Mutating a minibinder against a bacterial Hpt domain protein

The target is a bacterial Hpt domain-containing protein, and the sequence shown may be one domain of it. Its binding site is mostly helical, with nonpolar side chains alongside acidic and other polar ones.

Target: MENPIASSIQHVNRARLDEIGMGDPAFTAEIIEIMLEDGATRVKNIRAACNSGFFEEAGKLAHSLKGAALNVGASELANLCAVIDETVRKRGLPCPDELVGSIEKEFTIVADELNKIKCELSA

Starting minibinder, 89 residues: MSAKERLIESLRALKEMLDESYSELRDYIDYLIERLERDEFSIEDVREFLRLIFKELGDPDIDAFAFLAMARELNRYAREEERRRRARQ

Predicted structure:
Amino acid sequence: MENPIASSIQHVNRARLDEIGMGDPAFTAEIIEIMLEDGATRVKNIRAACNSGFFEEAGKLAHSLKGAALNVGASELANLCAVIDETVRKRGLPCPDELVGSIEKEFTIVADELNKIKCELSA
Amino acid sequence: MSAKERLIESLRALKEMLDESYSELRDYIDYLIERLERDEFSIEDVREFLRLIFKELGDPDIDAFAFLAMARELNRYAREEERRRRARQ
């Protein structure tokens, strides 16, 4: 089964990303680079905080990742981050392992799409 | 007025749009002005500005486009300055 590029670009809203990049490929590439670097670090740190029982820290990290995700048009990732933040800070509950796993998976999809877009901007 | 002086003037105007609740972003704008004045400004300074914009102005109730436009102009300036430094090697 082929998985062609044309069938898969749906987790990053390209129109939103183009809007915040203001039609400037170099600037858009900087936005993407920041999301890739900071997003990967925050996902890793959310996992570590949840594994260590530092749930309030995980919530703060998720809140920050939510903001970045919304700006690059990654609304599913933002929704997952909001759920962690609500679970921990509003409800005072532990961070569910399954939810952290969902964030890790969604970030991988978003990162793959962002890298593809970045390569197109370089062309 | 030089390109650097125009950027500094624009940064001051943007800072005036932020009330005290945006203290981290306000402080970073002051830092950017210092970096520009000392000719120490770099692309890493722009990247941090973008991180703060996304962190503090990602809420849809705040129009971040003026700040993103400023970040874009700073990015163009930083890339031109980097290009000039490389040409001198």
């Amino acid at each position: 089964m082929e998985n062609p590029i044309a069938s898969s670009i749906q987790h990053v809203n390209r129109a939103r990303l183009d809007e915040i990049g203001m039609g400037d490929p170099a600037f858009t590439a900087e936005i993407i680079e920041i999301m890739l670097e900071d997003g990967a670090t925050r996902v890793k740190n959310i996992r570590a905080a949840c594994n260590s029982g530092f749930f309030e820290e995980a919530g703060k990290l998720a809140h920050s990742l939510k903001g970045a995700a919304l700006n690059v048009g990654a609304s599913e990732l933002a929704n997952l981050c909001a759920v962690i933040d609500e679970t921990v800070r509003k409800r005072g509950l532990p961070c569910p392992d399954e939810l952290v796993g969902s964030i890790e998976k969604e970030f991988t999809i978003v990162a793959d799409e962002l890298n593809k877009i970045k390569c197109e901007l370089s062309a | 007025m030089s390109a650097k002086e125009r950027l500094i003037e624009s940064l001051r105007a943007l800072k005036e749009m932020l009330d005290e609740s945006y203290s981290e972003l306000r402080d970073y704008i002051d830092y950017l002005i210092e970096r520009l004045e000392r000719d120490e400004f770099s692309i890493e300074d722009v990247r941090e500005f973008l991180r703060l914009i996304f962190k503090e102005l990602g809420d849809p109730d705040i129009d971040a486009f003026a700040f993103l436009a400023m970040a874009r102009e700073l990015n163009r300036y930083a890339r031109e300055e980097e290009r000039r430094r490389r040409a001198r090697q």

All structures and outcomes here are computed, and none has been confirmed by experiment. Each mutant carries one mutation in the binder and is compared with its parent, the best design so far, which only a better mutant replaces.

1. Q: Is S10G predicted to be neutral for binding? A: Yes, neutral. Neither serine nor glycine at this helix 1 position keeps in contact with the target, so the lost hydroxyl has no apparent interface role.

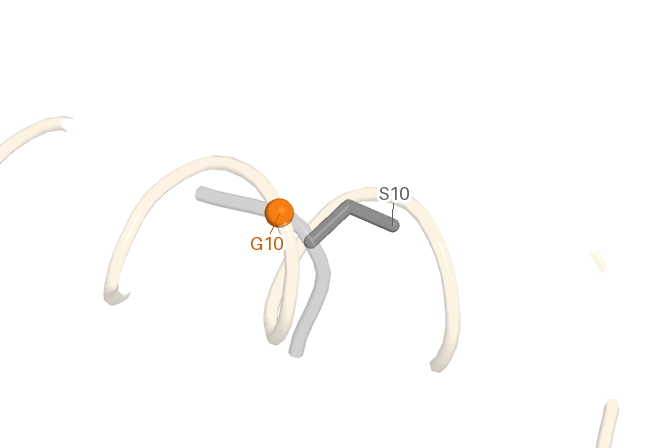
S10G, with the old side chain gray and the new one orange; target residues, blue in other close-ups, are too distant to appear. Each close-up shows one of several predicted models, with close polar atoms joined by dashes; a bond that most other predictions lack is treated as absent in the text.

2. Q: Is A69M likely to make the binder stickier toward the target? A: No, predicted binding is unchanged. Alanine in helix 4 already rests against target M22, and the longer methionine finds no further partner. The parent keeps A69.

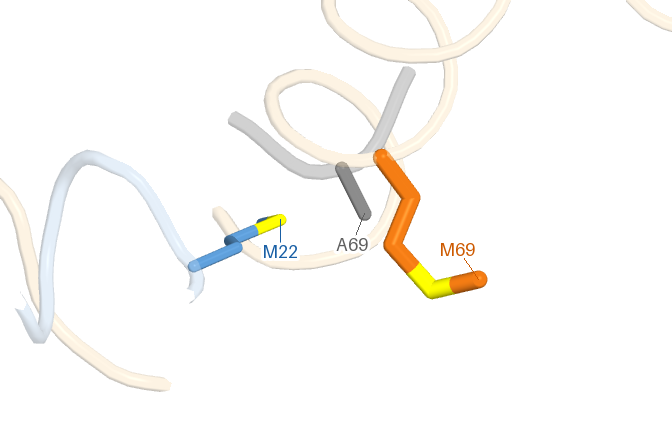
A69M beside target M22.

3. Q: Relative to the parent, would L68F be expected to raise or lower binding? A: Raise it, most likely. Leucine in helix 4 touches target I20, while phenylalanine also reaches I31 and N71. Binder F54 gains contacts too, with target A68 and V72. The larger ring probably fills this mostly nonpolar patch more completely. L68F is carried forward.

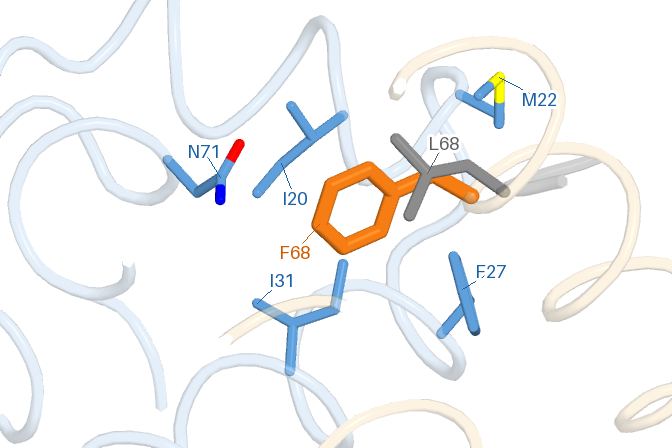
L68F among target I20, M22, F27, I31 and N71.

4. Q: Is G58Y estimated to improve, impair or maintain binding? A: It likely impairs it. The loop glycine only grazes target G67, L70 and N71, whereas tyrosine lies against target H63 and S64. A bulky ring may fit poorly where the loop approaches the target helix, despite the new contacts. G58 stays.

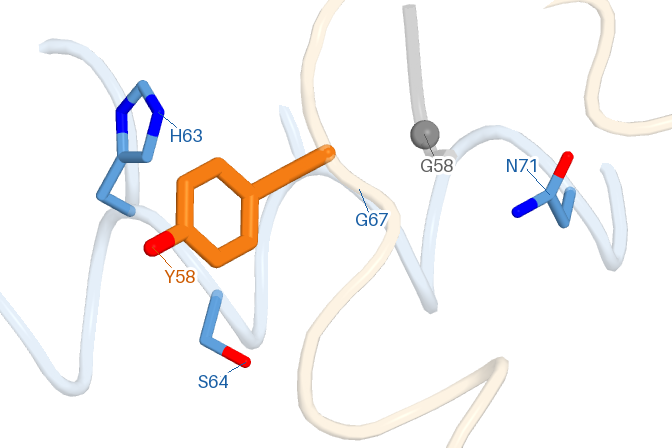
G58Y with target H63, S64, G67 and N71.

5. Q: What is the predicted binding consequence of R72W? A: Improvement. Both side chains, in helix 4, lie against target M22, D24 and F27, but a hydrogen bond to D24 replaces arginine's salt bridge. An uncharged residue may sit more comfortably beside the nonpolar methionine and phenylalanine. R72W joins the parent.

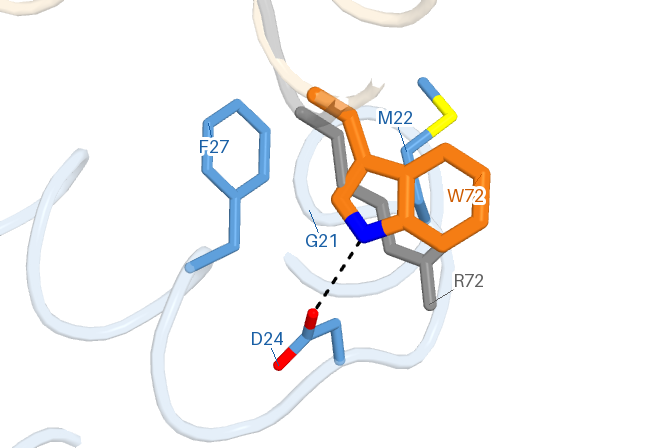
R72W with target G21, M22, D24 and F27.

6. Q: Is the F54Y mutant predicted to bind less well than the parent? A: Yes, less well. From helix 3, phenylalanine nestles among target I31, I34, A68, N71 and V72. Tyrosine keeps I34 and A68 but trades the rest for target M35 and D38, hydrogen bonding to the latter. Satisfying the hydroxyl seems to draw the ring out of a better nonpolar seat. F54 stays.

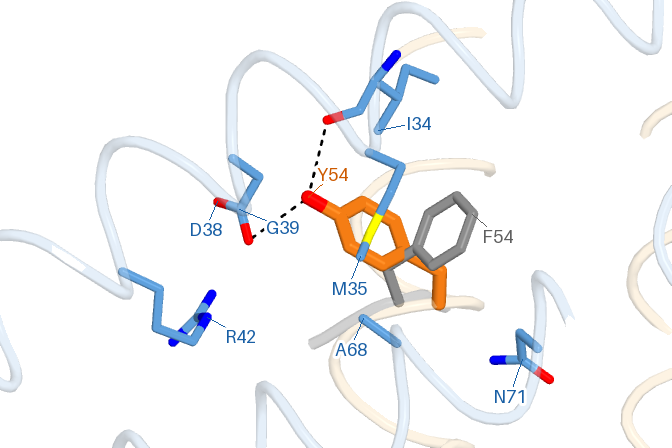
F54Y with nearby target residues, including I34, M35, D38, A68 and N71.

7. Q: Is R79Q a neutral change as far as modelled binding goes? A: Yes. In this parent, the helix 4 arginine only brushes target E30, so little appears to be lost when glutamine makes no lasting contact.

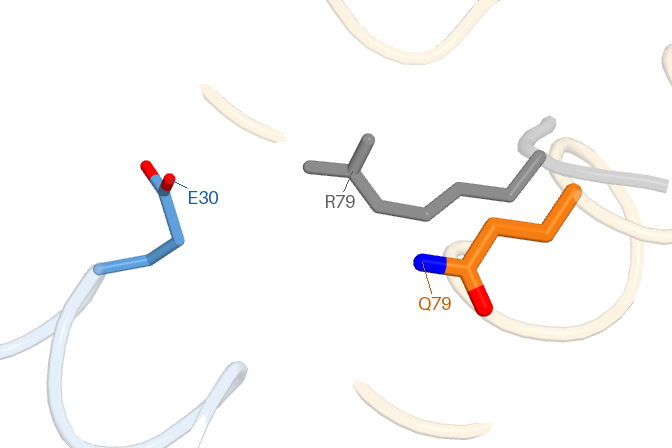
R79Q near target E30.

8. Q: Is K55H expected to make the binder stickier? A: No, binding is likely unchanged. Lysine in helix 3 hydrogen bonds through its backbone to target S64. Histidine touches and hydrogen bonds to target R42 and S64, and the backbone of binder F54 gains a hydrogen bond to target N71. These bonds may merely repay the cost of displacing water. K55 stays.

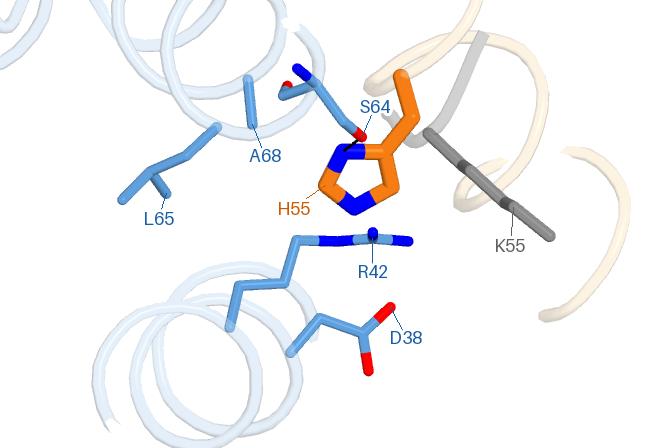
K55H with target D38, R42, S64, L65 and A68.

9. Q: Would G58S be expected to raise or lower binding relative to the parent? A: Neither, most likely. Glycine skims target G67, while serine hydrogen bonds to target H63. Taken with G58Y, this suggests that the loop accepts a small side chain more readily than a large one.

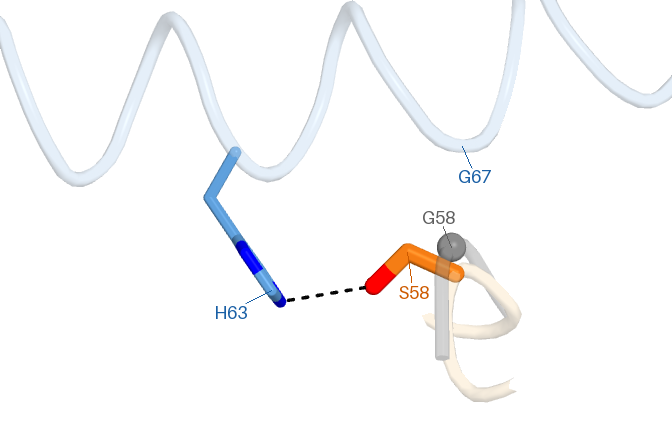
G58S beside target H63 and G67.

10. Q: Is N75H predicted to improve, impair or maintain binding? A: It likely improves it. Asparagine in helix 4 meets target F27, and histidine extends that contact to target A26. Its flat ring plausibly covers this nonpolar surface better than the amide does. The parent now carries L68F/R72W/N75H.

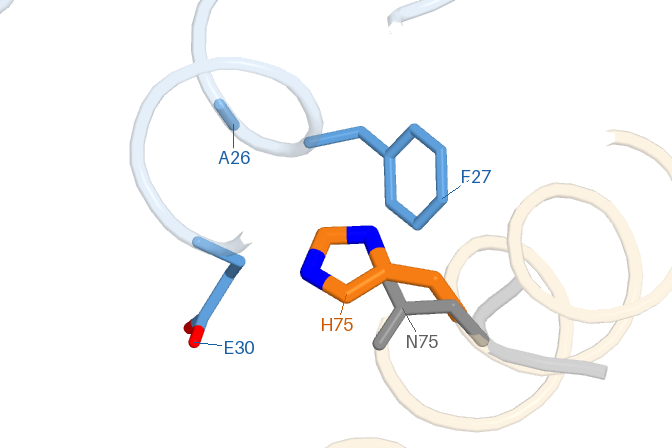
N75H with target A26, F27 and E30.

11. Q: What effect does D61E have on computed binding? A: None. Neither acidic residue in this loop holds on to the target. The backbone of binder L57 picks up a hydrogen bond to target N71, with no evident benefit.

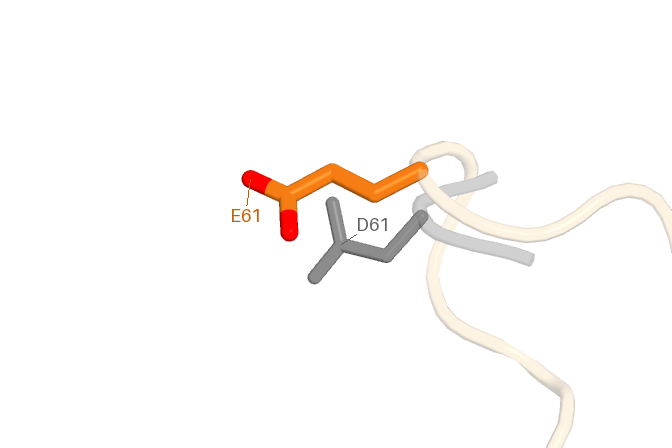
D61E, with no target residue near enough to draw.

12. Q: Is the R26K mutant expected to bind less well than the parent? A: No, just as well. The mutation preserves a positive charge in helix 2, at a position where neither residue engages the target.

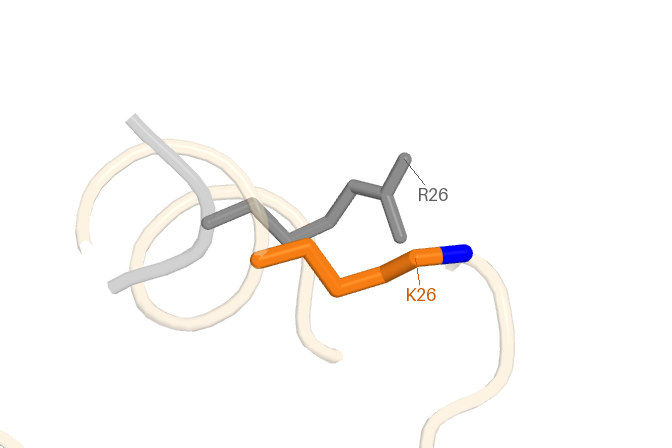
R26K, with no target residue in range.

13. Q: Is F65P predicted to be neutral for binding? A: Yes, neutral. Phenylalanine in helix 4 leans on target E19 and M22, whereas proline scarcely reaches M22. Binder H75 meanwhile gains contact with target E30. Either that compensates or the F65 ring contributes little. The parent keeps F65.

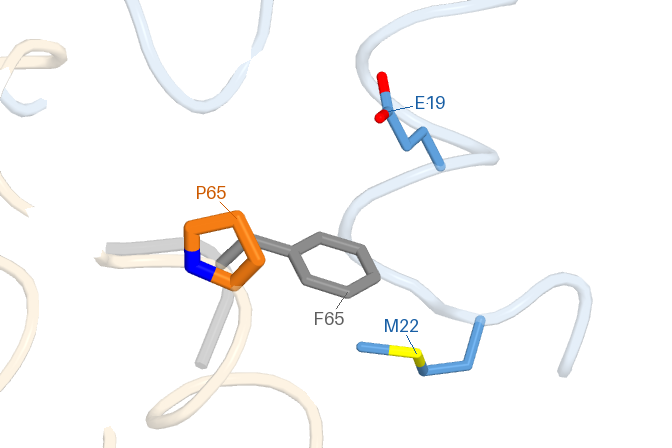
F65P beside target E19 and M22.

14. Q: Is D39G likely to make the binder stickier? A: No, modelled binding stays about the same. This loop position has no stable target partner as aspartate or glycine, which probably explains why its charge is dispensable.

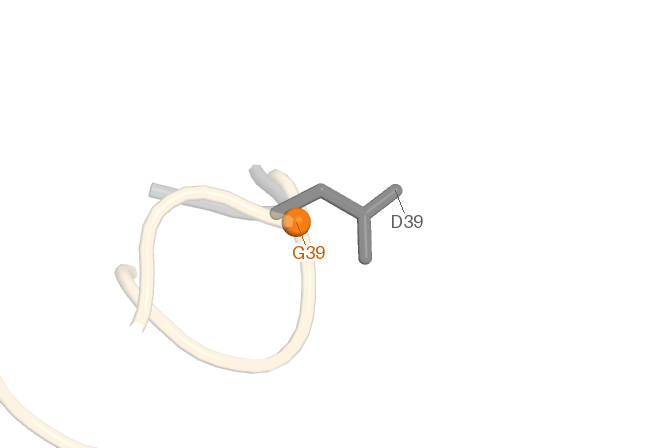
D39G, with no target residue close enough to show.

15. Q: Compared with the parent, would Y28Q be expected to raise or lower binding? A: Neither. Tyrosine in helix 2 makes no persistent contact with the target, and nor does glutamine, so removing the ring sacrifices no interface packing.

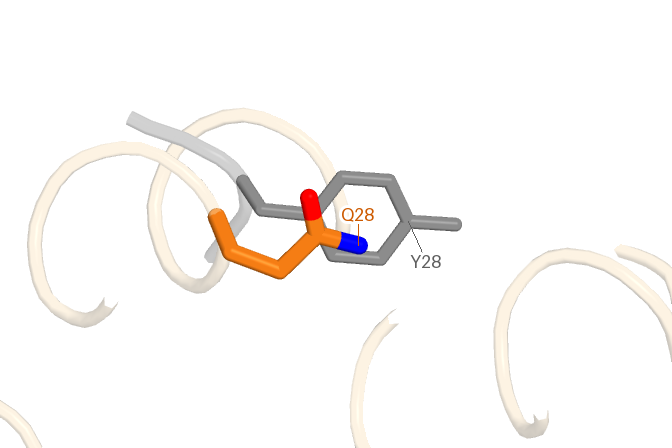
Y28Q, with the target too far away to draw.

16. Q: Is W72S estimated to improve, impair or maintain binding? A: It likely maintains it. Serine still touches target M22 and F27 but loses D24, and the backbone hydrogen bond from binder K55 to target S64 also disappears. The contacts do not explain this tolerance. The earlier gain from R72W may owe more to removing arginine than to adding a large ring, though the parent has since acquired H75. W72 stays.

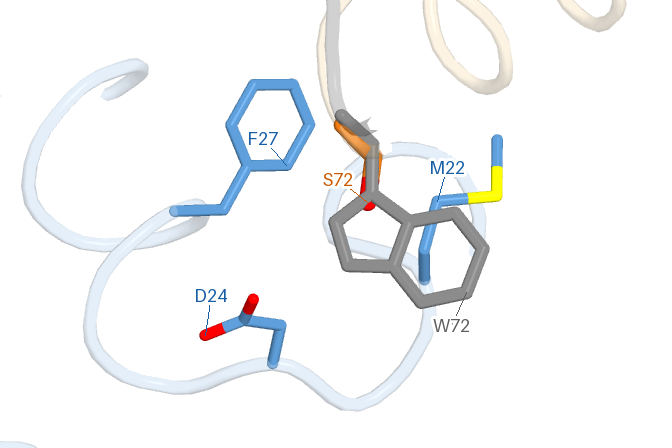
W72S with target M22, D24 and F27.

17. Q: What is the predicted binding consequence of R79H? A: None. In the current parent, arginine forms a salt bridge with target D24, and histidine keeps no target contact. Together with R79Q, this suggests that the position adds little.

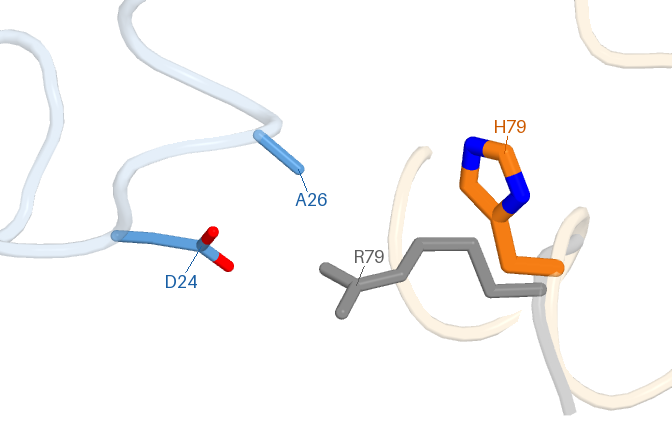
R79H near target D24 and A26.

18. Q: Is the L50A mutant predicted to bind less well than the parent? A: Yes, less well. Leucine in helix 3 presses against target F27 and I34, while alanine only just reaches target I31 and I34. Binder R51 also loses its contact with target I34. The shorter side chain probably leaves a gap in the nonpolar interface. L50 stays.

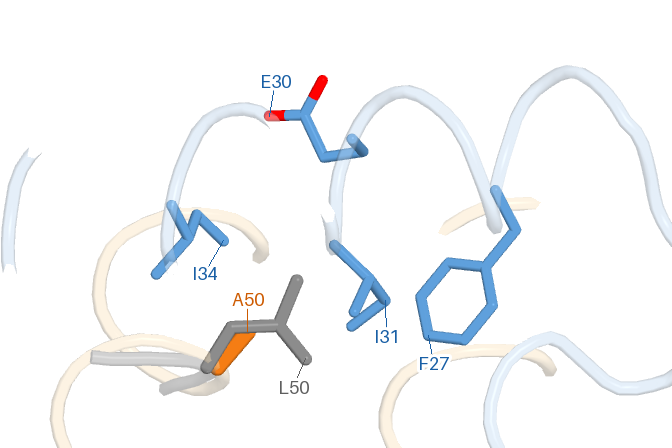
L50A among target F27, E30, I31 and I34.

19. Q: Is R47K a neutral change for computed binding? A: Yes, neutral. Arginine in helix 3 lies along target E30 and I34 and forms salt bridges with target E30, E33 and E37. Lysine retains only the packing and salt bridge with E30, which binder H75 now also touches. A positive charge near this acidic stretch may be enough. R47 stays.

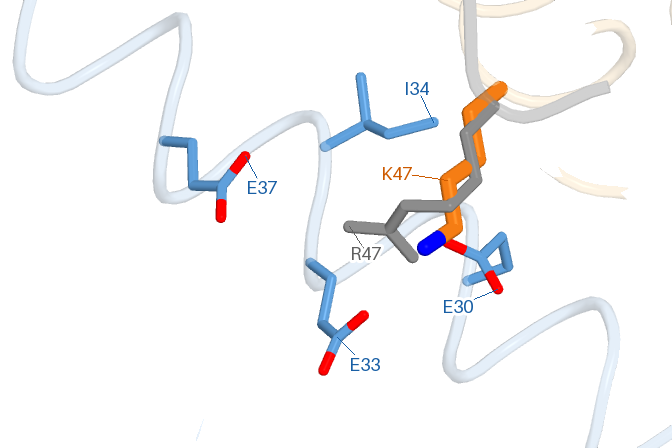
R47K with target E30, E33, I34 and E37.

The best design is L68F/R72W/N75H. It is predicted to bind far better than the starting design, and its interface is modelled with confidence.

Final sequence: MSAKERLIESLRALKEMLDESYSELRDYIDYLIERLERDEFSIEDVREFLRLIFKELGDPDIDAFAFFAMAWELHRYAREEERRRRARQ

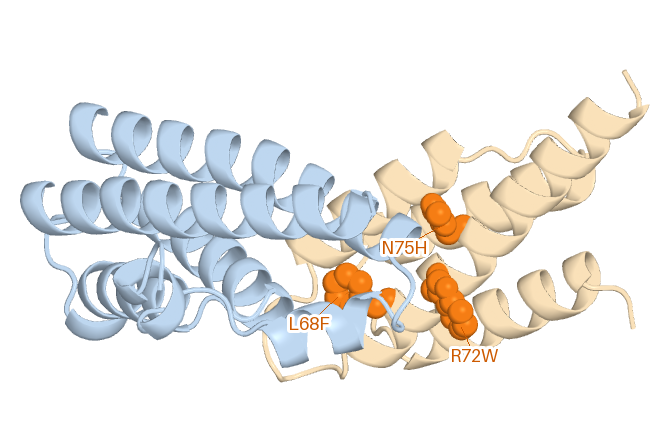
The final complex, with the target pale blue, the binder pale orange and the L68F/R72W/N75H side chains as orange spheres.

The predictions favor a binder whose helices 3 and 4 closely cover the target's nonpolar surface around I20, F27, I31 and I34. On the binder, that means leucine's bulk at 50, phenylalanine at both 54 and 68, and histidine rather than asparagine at 75. Binder position 72, beside target M22 and F27, appears to prefer an uncharged residue, with tryptophan outdoing arginine and serine matching tryptophan.

Binder R47 and R51 pair with the target's glutamates, although lysine serves equally at 47 and position 51 is untested. Binder positions 55, 65, 69 and 79 tolerate the replacements tried, and mutations away from the interface bring no gain. The predictions argue against shrinking binder L50 to alanine, adding a hydroxyl to F54 or placing a bulky ring at 58. A new hydrogen bond is not in itself a reason to expect tighter binding, especially when it comes at the expense of nonpolar packing.